Mutating a minibinder against RNase P component 4

The target is RNase P component 4 from Candidatus Marsarchaeota.

Target sequence: MNRLSKKCYEDEVQRLIKIAIQQYDQCITLSQNSIELAWKICLKYDLKVPKLLRLLLCEKCKNIRIPGKSVRVRLTSGFVVWKCFVCGYENLIKRYK

Starting binder sequence: GESAKNILYSMVEHSDSPEMAKALKAIIEGDEKKAEKILKSKSLNELDNLIVQLEFFKGAVEGDKENEEGREALKIIEERIKKVKKHKEAKQ

This is the structural model for those sequences.
Amino acid sequence: MNRLSKKCYEDEVQRLIKIAIQQYDQCITLSQNSIELAWKICLKYDLKVPKLLRLLLCEKCKNIRIPGKSVRVRLTSGFVVWKCFVCGYENLIKRYK
Amino acid sequence: GESAKNILYSMVEHSDSPEMAKALKAIIEGDEKKAEKILKSKSLNELDNLIVQLEFFKGAVEGDKENEEGREALKIIEERIKKVKKHKEAKQ
Repeated sequence: MNRLSKKCYEDEVQRLIKIAIQQYDQCITLSQNSIELAWKICLKYDLKVPKLLRLLLCEKCKNIRIPGKSVRVRLTSGFVVWKCFVCGYENLIKRYK
Repeated sequence: GESAKNILYSMVEHSDSPEMAKALKAIIEGDEKKAEKILKSKSLNELDNLIVQLEFFKGAVEGDKENEEGREALKIIEERIKKVKKHKEAKQ
């Protein structure tokens, strides 16, 4: 795959992430499908998965995670805790000192 | 203060690229000269992407209403979002 094709797919992944975040309130199904497609494109074309995409898709249940809507975010002394409302899976982000 | 900014820095490390993370951190820091330089270098589409990600992380800090640092972080990120939106409108 040449560099222009890889760049095109990377741009598409970014566009899908934007759609997923912006459209959640209007259409959860579009939001979910957009994130799932972004992930599939990364795997198919061997792209580095963006860190934001890893936050947006629950690794356990595959449900889209939007703060305050489908994921609960809690601030602790050492971590920012992202808890999926659907399955309870927690991601821990180490806090800056 | 500084601990509220550190919450935001921790979160924006998980933006969609290292370049985006660097831009978001500089915007959150609040140095007027640095922020203006970054915003002037961005296209309208890039400014939209900045706003989308700032709004996303604003939603993250809104969730823990009992946390005083979270409430301070919310005020900071809200102010930064307004500034980026104002810059984008002036550029149109």

Every structure here is modeled, and every verdict on binding is a prediction from scoring that modeled interface, not a measurement.

With the starting binder as the baseline, what does the loop mutation p.Asp16Met do? It is predicted to be damaging. The binder's Asp16 rests against target Gln14 and Leu52, whereas methionine keeps only Leu52. Some contacts appear elsewhere, but the binder loses the backbone hydrogen bond from its His14 to target Leu52, along with hydrogen bonds from its Glu13 and Lys25 to target Tyr96. The baseline stays.

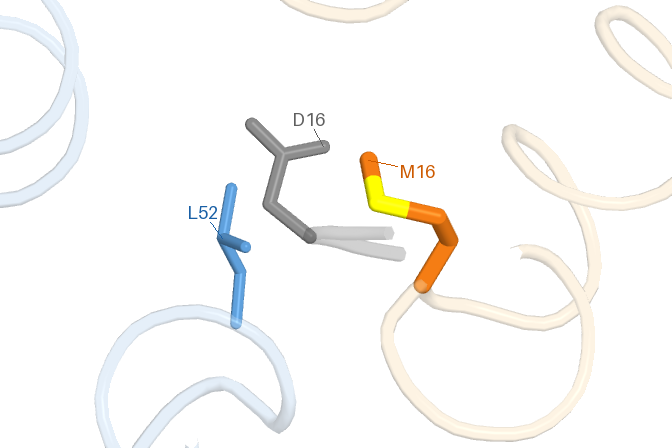
The p.Asp16Met site beside target Leu52, with the old binder overlaid on the new pose; close-ups show the old side chain in gray, the new in orange and target residues in blue. The close-ups each come from a single predicted structure, whose polar contacts are dashed; the text counts only contacts that most of the models share.

How does the binder fare with p.His14Thr/p.Asp64Ile, in its first helix and a later loop? This design is far inferior by the score. Threonine retains the histidine's contacts with target Leu55 and Ile93, but the Lys51 contact and the backbone bond to Leu52 disappear. Isoleucine adds contact with target Val73 while giving up the aspartate's hydrogen bond to the Leu75 backbone. Both mutations remove a hydrogen bond, and either could be responsible.

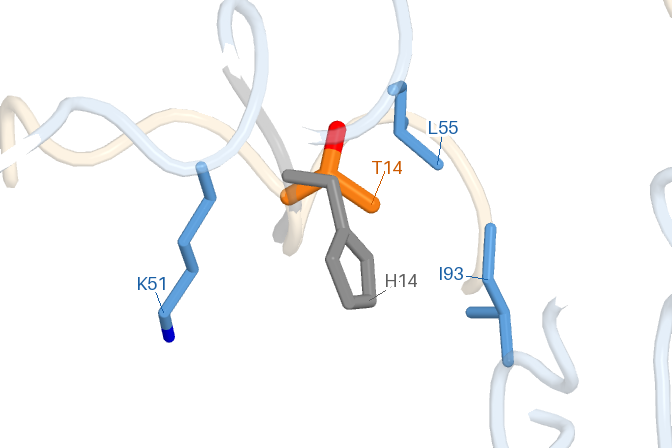
The p.His14Thr site with target Lys51, Leu55 and Ile93.

What about p.Asp16Ser/p.Phe56Tyr, which pairs a loop change with one in the fourth helix? It is predicted to be tolerated, scoring about the same, so the baseline stays. Tyrosine fills the same hydrophobic patch as phenylalanine, among target Ile21, Leu52, Leu56, Pro67 and Trp82. It also reaches Leu55 and Ile66 and hydrogen-bonds to the Arg65 backbone. Serine, however, lets go of target Gln14 and Leu52, so a gain and a loss may be canceling.

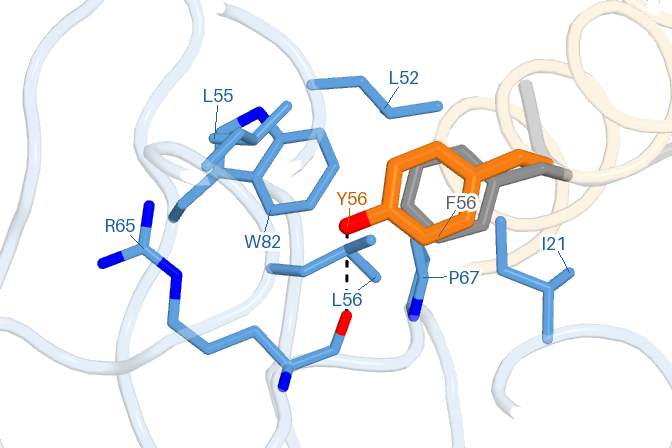
The p.Phe56Tyr site among target Ile21, Leu52, Leu55, Leu56, Arg65, Pro67 and Trp82.

Does p.Lys25His, in the second helix, make a difference? It is predicted to boost binding, and this design becomes the baseline. The lysine hydrogen-bonds to target Tyr96, while the shorter histidine only grazes that ring. These contacts do not explain the improvement.

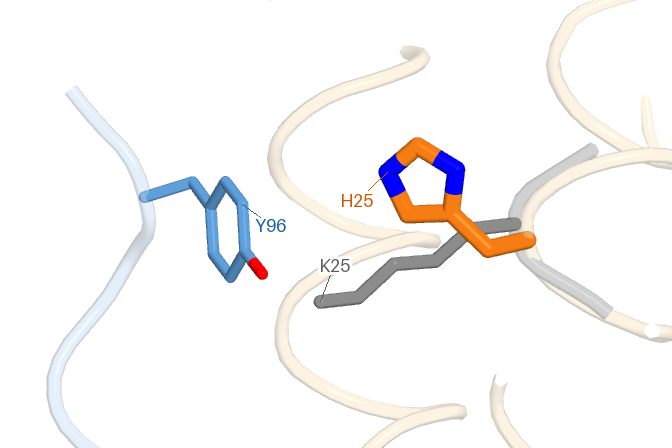
The p.Lys25His site beside target Tyr96.

What follows from p.Glu13Gly/p.Asp16Phe, around the end of the first helix? The pair is predicted to diminish binding sharply. Glycine cannot reproduce the glutamate's hydrogen bond and packing with target Tyr96, and phenylalanine touches target Leu52 but not Gln14. The binder also loses the backbone bond from its His14 to target Leu52 and a salt bridge from its Asp48 to target Lys18. Glycine may loosen the helix as well, but the two effects cannot be separated here.

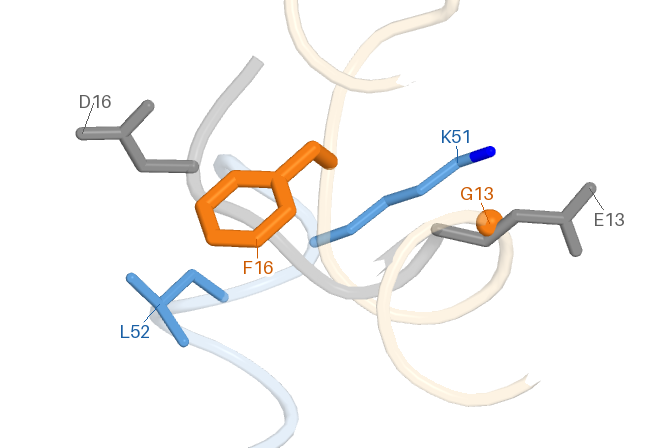
The p.Glu13Gly/p.Asp16Phe sites with target Lys51 and Leu52, the old binder overlaid on the new pose.

And if the binder carries p.Asp64Trp, in the loop after its fourth helix? The mutation is predicted to be highly damaging. Tryptophan lies along target Val73, Arg74 and Leu75, hydrogen-bonding to the backbone of Val73 instead of Leu75. Meanwhile, binder Asn6 loses target Tyr96 and Lys97, and binder Ile7 loses target Arg95. Isoleucine here also lacks the bond to Leu75, which suggests that the small aspartate helps position the binder on this strand.

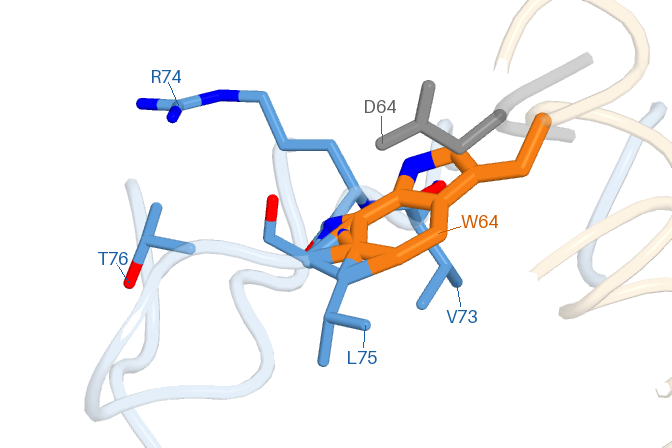
The p.Asp64Trp site along target Val73, Arg74, Leu75 and Thr76.

How does p.Tyr9Phe/p.His14Leu, both in the first helix, compare with the baseline? By the score it is much inferior. Phenylalanine still leans on target Tyr96, as tyrosine does. Leucine, like threonine earlier, contacts target Leu55 and Ile93 but loses Lys51 and the backbone bond to Leu52, and the neighboring binder Ser15 loses its own bond to Leu52. The repeated pattern points toward His14, although neither design changes it alone.

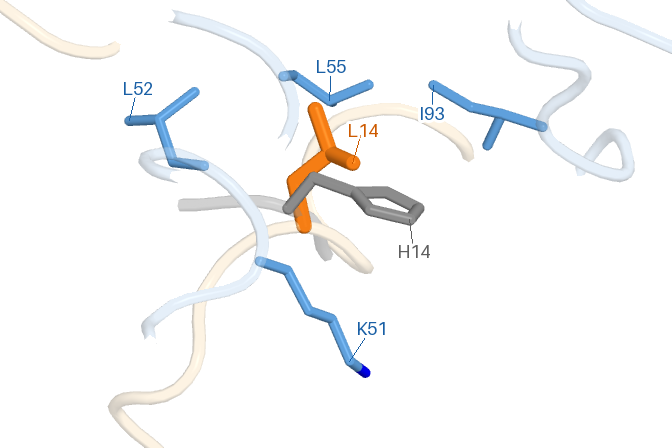
The p.His14Leu site with target Lys51, Leu52, Leu55 and Ile93.

What is the effect of p.Ser10Asp/p.Gly70Ala, in the first and fifth helices? It is predicted to diminish binding greatly. Aspartate preserves the serine's contact with target Arg95 and its bond to the Tyr96 backbone, and alanine, like glycine, hardly reaches target Leu75. The losses lie elsewhere: binder Asn6, Ile7 and Met11 part from target Lys97, Arg95 and Val80, respectively. Perhaps the larger, charged aspartate shifts the first helix, though the alanine cannot be ruled out.

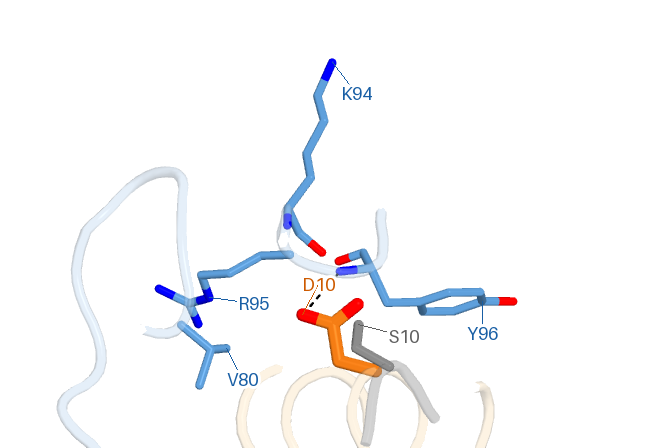
The p.Ser10Asp site with target Val80, Lys94, Arg95 and Tyr96.

What does p.Asp16Met do now that the binder carries His25? It is again predicted to be damaging. Methionine once more keeps target Leu52 and drops Gln14. Binder His14 loses its hold on target Lys51 and Leu52, and binder Gln53 also leaves Leu52. A long hydrophobic side chain in this loop seems to unsettle the surrounding interface.

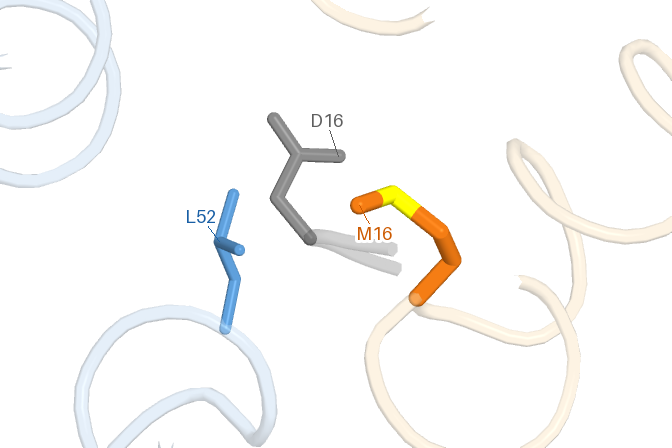
The p.Asp16Met site next to target Leu52, the old binder overlaid on the new pose.

What happens when p.Glu13Met/p.Asp16Arg replaces two acidic residues? The design is far inferior by the score. Methionine gives up the glutamate's interactions with target Tyr96. Arginine keeps target Gln14 and Leu52, adds Ile17 and bonds to Gln14 through its own backbone, yet binder His14, Gln53 and Ala60 lose target Lys51, Leu52 and Trp82, respectively. Reaching Gln14 is evidently not enough, and the shift toward positive charge may be unwelcome near target Lys18 and Lys51.

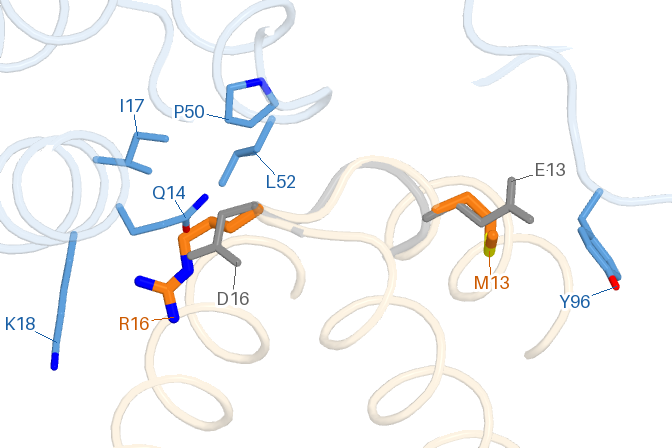
The p.Glu13Met/p.Asp16Arg sites with target Gln14, Ile17, Lys18, Pro50, Leu52 and Tyr96.

Where does p.Ser15Gly/p.Gly70Met, in the loop after the first helix and in the fifth helix, leave the binder? It is predicted to be advantageous, and both mutations enter the baseline. Glycine forfeits the serine's backbone bond to target Leu52, and some contacts elsewhere lapse. Methionine, however, settles against target Leu75, which binder Gly70 scarcely reaches, and binder Glu69 takes over from Asp64 in packing there. Covering this hydrophobic side chain is a plausible source of the gain, but neither mutation is tested alone.

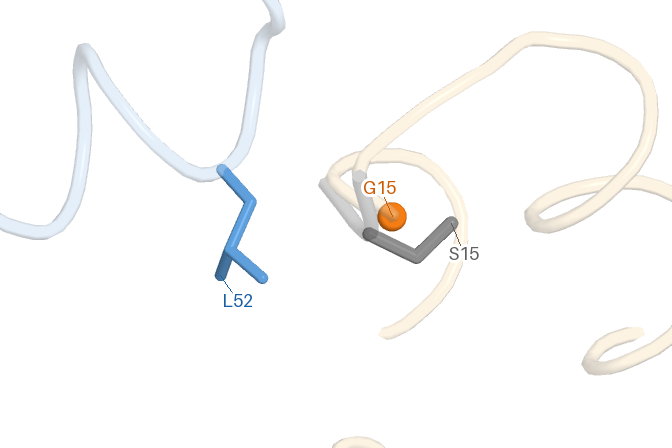
The p.Ser15Gly site beside target Leu52.

How does the fourth helix respond to p.Leu50Met/p.Phe56Tyr? This design is superior by the score and becomes the baseline. Neither leucine nor methionine at binder position 50 makes lasting contact with the target. Tyrosine preserves the phenylalanine's packing among target Ile21, Leu52, Leu56, Ile66, Pro67 and Trp82, and again adds a hydrogen bond to the Arg65 backbone. Its hydroxyl is the likelier explanation, with any benefit perhaps masked earlier by p.Asp16Ser, though Met50 could act indirectly.

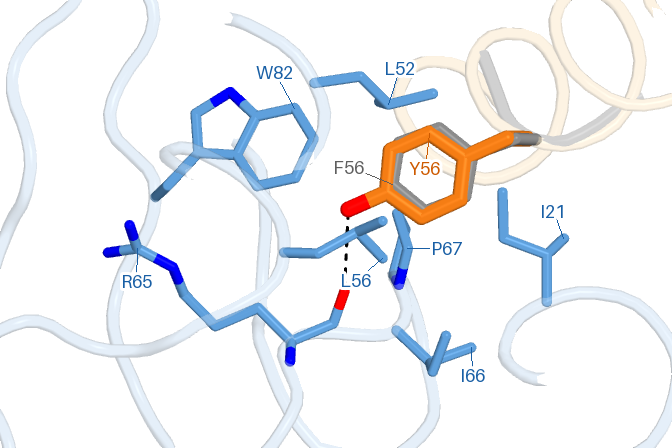
The p.Phe56Tyr site among target Ile21, Leu52, Leu56, Arg65, Ile66, Pro67 and Trp82.

Does p.Met11Leu, in the first helix, change the prediction? The mutation is predicted to be tolerated, with no clear shift, and is not carried forward. The methionine by now only brushes target Val73 and Val80. Leucine meets target Trp82, and binder Phe57 picks up target Leu52. Either hydrophobic side chain seems to serve, and added contacts need not bring a predicted gain.

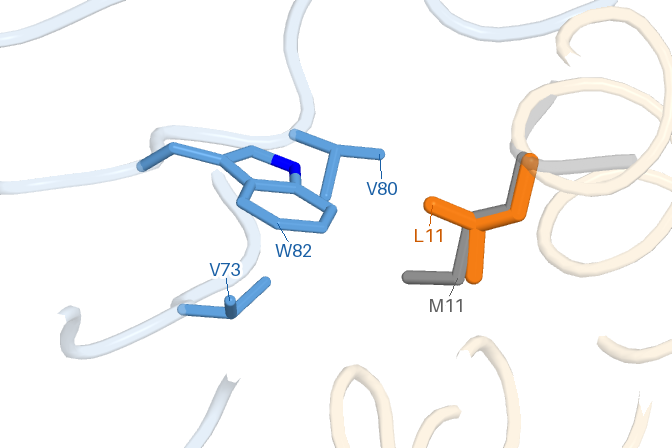
The p.Met11Leu site with target Val73, Val80 and Trp82.

What does p.Glu13Gly do by itself? It is predicted to diminish binding. In this baseline, binder Glu13 forms a salt bridge with target Lys51, which glycine cannot make. Binder His14, Asp16 and Asp48 also lose target Lys51, Leu52 and Lys18, respectively. Whether its partner is Tyr96 or Lys51, glutamate appears to supply a polar link that neither glycine nor methionine replaces.

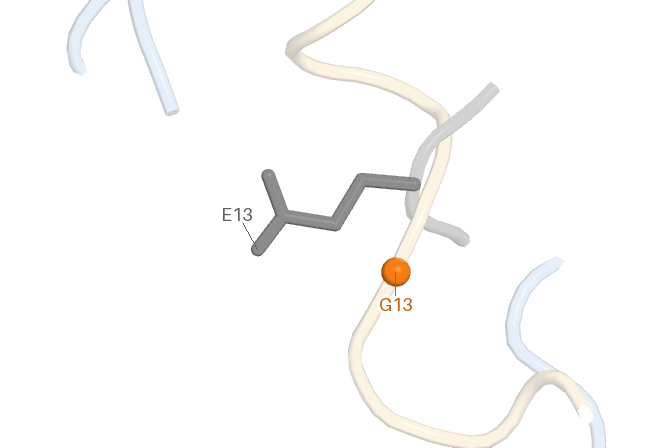
The p.Glu13Gly site, with the old binder overlaid on the new pose.

And the combination p.Met11Leu/p.Asp16Met? It is inferior by the score. Leucine again reaches target Trp82, while methionine again drops target Gln14. Binder Gly15 gains a backbone bond to target Leu52, but binder His14 loses its own, together with its contact on target Lys51. Since p.Met11Leu alone is tolerated, the cost probably comes from replacing Asp16.

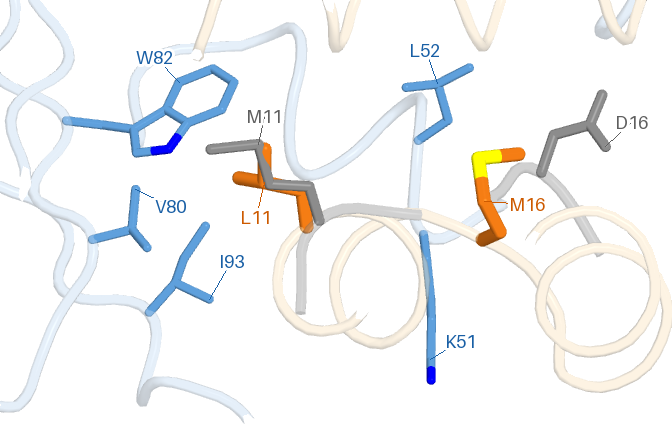
The p.Met11Leu/p.Asp16Met sites with target Lys51, Leu52, Val80, Trp82 and Ile93, the old binder overlaid on the new pose.

What comes of p.Val52Asp, in the binder's fourth helix? It is predicted to be severely damaging. Valine nestles against target Lys18, Ile21 and Gln22. Aspartate trades that packing for a hydrogen bond to Gln22, and the salt bridge from binder Asp48 to target Lys18 breaks. Despite the nearby lysine, this spot seems to call for a nonpolar surface, probably because a carboxylate is costly to pull out of water.

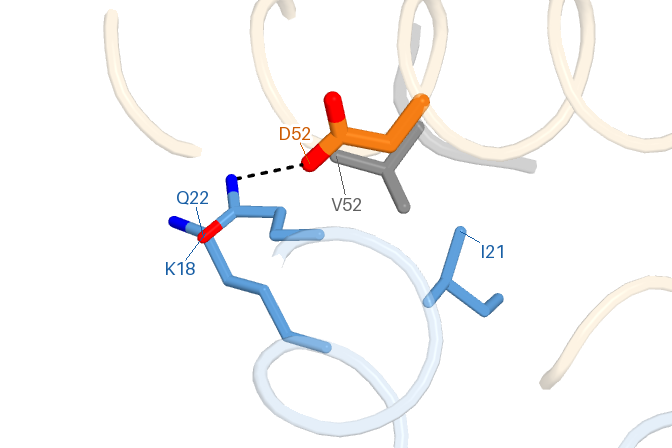
The p.Val52Asp site with target Lys18, Ile21 and Gln22.

The best design overall carries p.Ser15Gly/p.Lys25His/p.Leu50Met/p.Phe56Tyr/p.Gly70Met. It is far superior to the starting binder by the score, and its interface is predicted with confidence.

Final binder sequence: GESAKNILYSMVEHGDSPEMAKALHAIIEGDEKKAEKILKSKSLNELDNMIVQLEYFKGAVEGDKENEEMREALKIIEERIKKVKKHKEAKQ

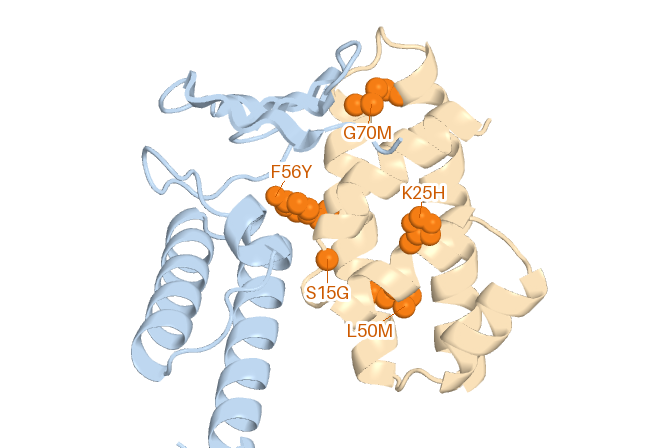
The whole final complex, with the target in pale blue, the binder in pale orange and the side chains that differ from the start as orange spheres.

So what does this target want from a binder? On the fourth helix, the predictions favor an aromatic residue at position 56 in the hydrophobic patch around target Leu52, Pro67 and Trp82, with tyrosine also able to bond to the Arg65 backbone. They favor nonpolar valine at binder position 52, against target Ile21. Around target Leu75, the preferred design combines a small hydrogen-bonding Asp64 with a hydrophobic Met70, whose predicted benefit is seen only together with Gly15.

In and just after the binder's first helix, the predictions favor keeping small, polar Ser10 against the backbone of target Lys94 and Tyr96, acidic Glu13 by target Lys51, His14 across target Lys51, Leu52, Leu55 and Ile93, and short, acidic Asp16 by target Gln14 and Leu52. The evidence for Ser10 and His14 comes only from paired mutations. Histidine is preferred to lysine at binder position 25, where it ends up against target Tyr96, and position 11 accepts methionine or leucine. The changes to avoid in the binder, by these predictions, are aspartate at 52, glycine at 13, and large side chains in place of the aspartates at 16 and 64, even when they add contacts of their own.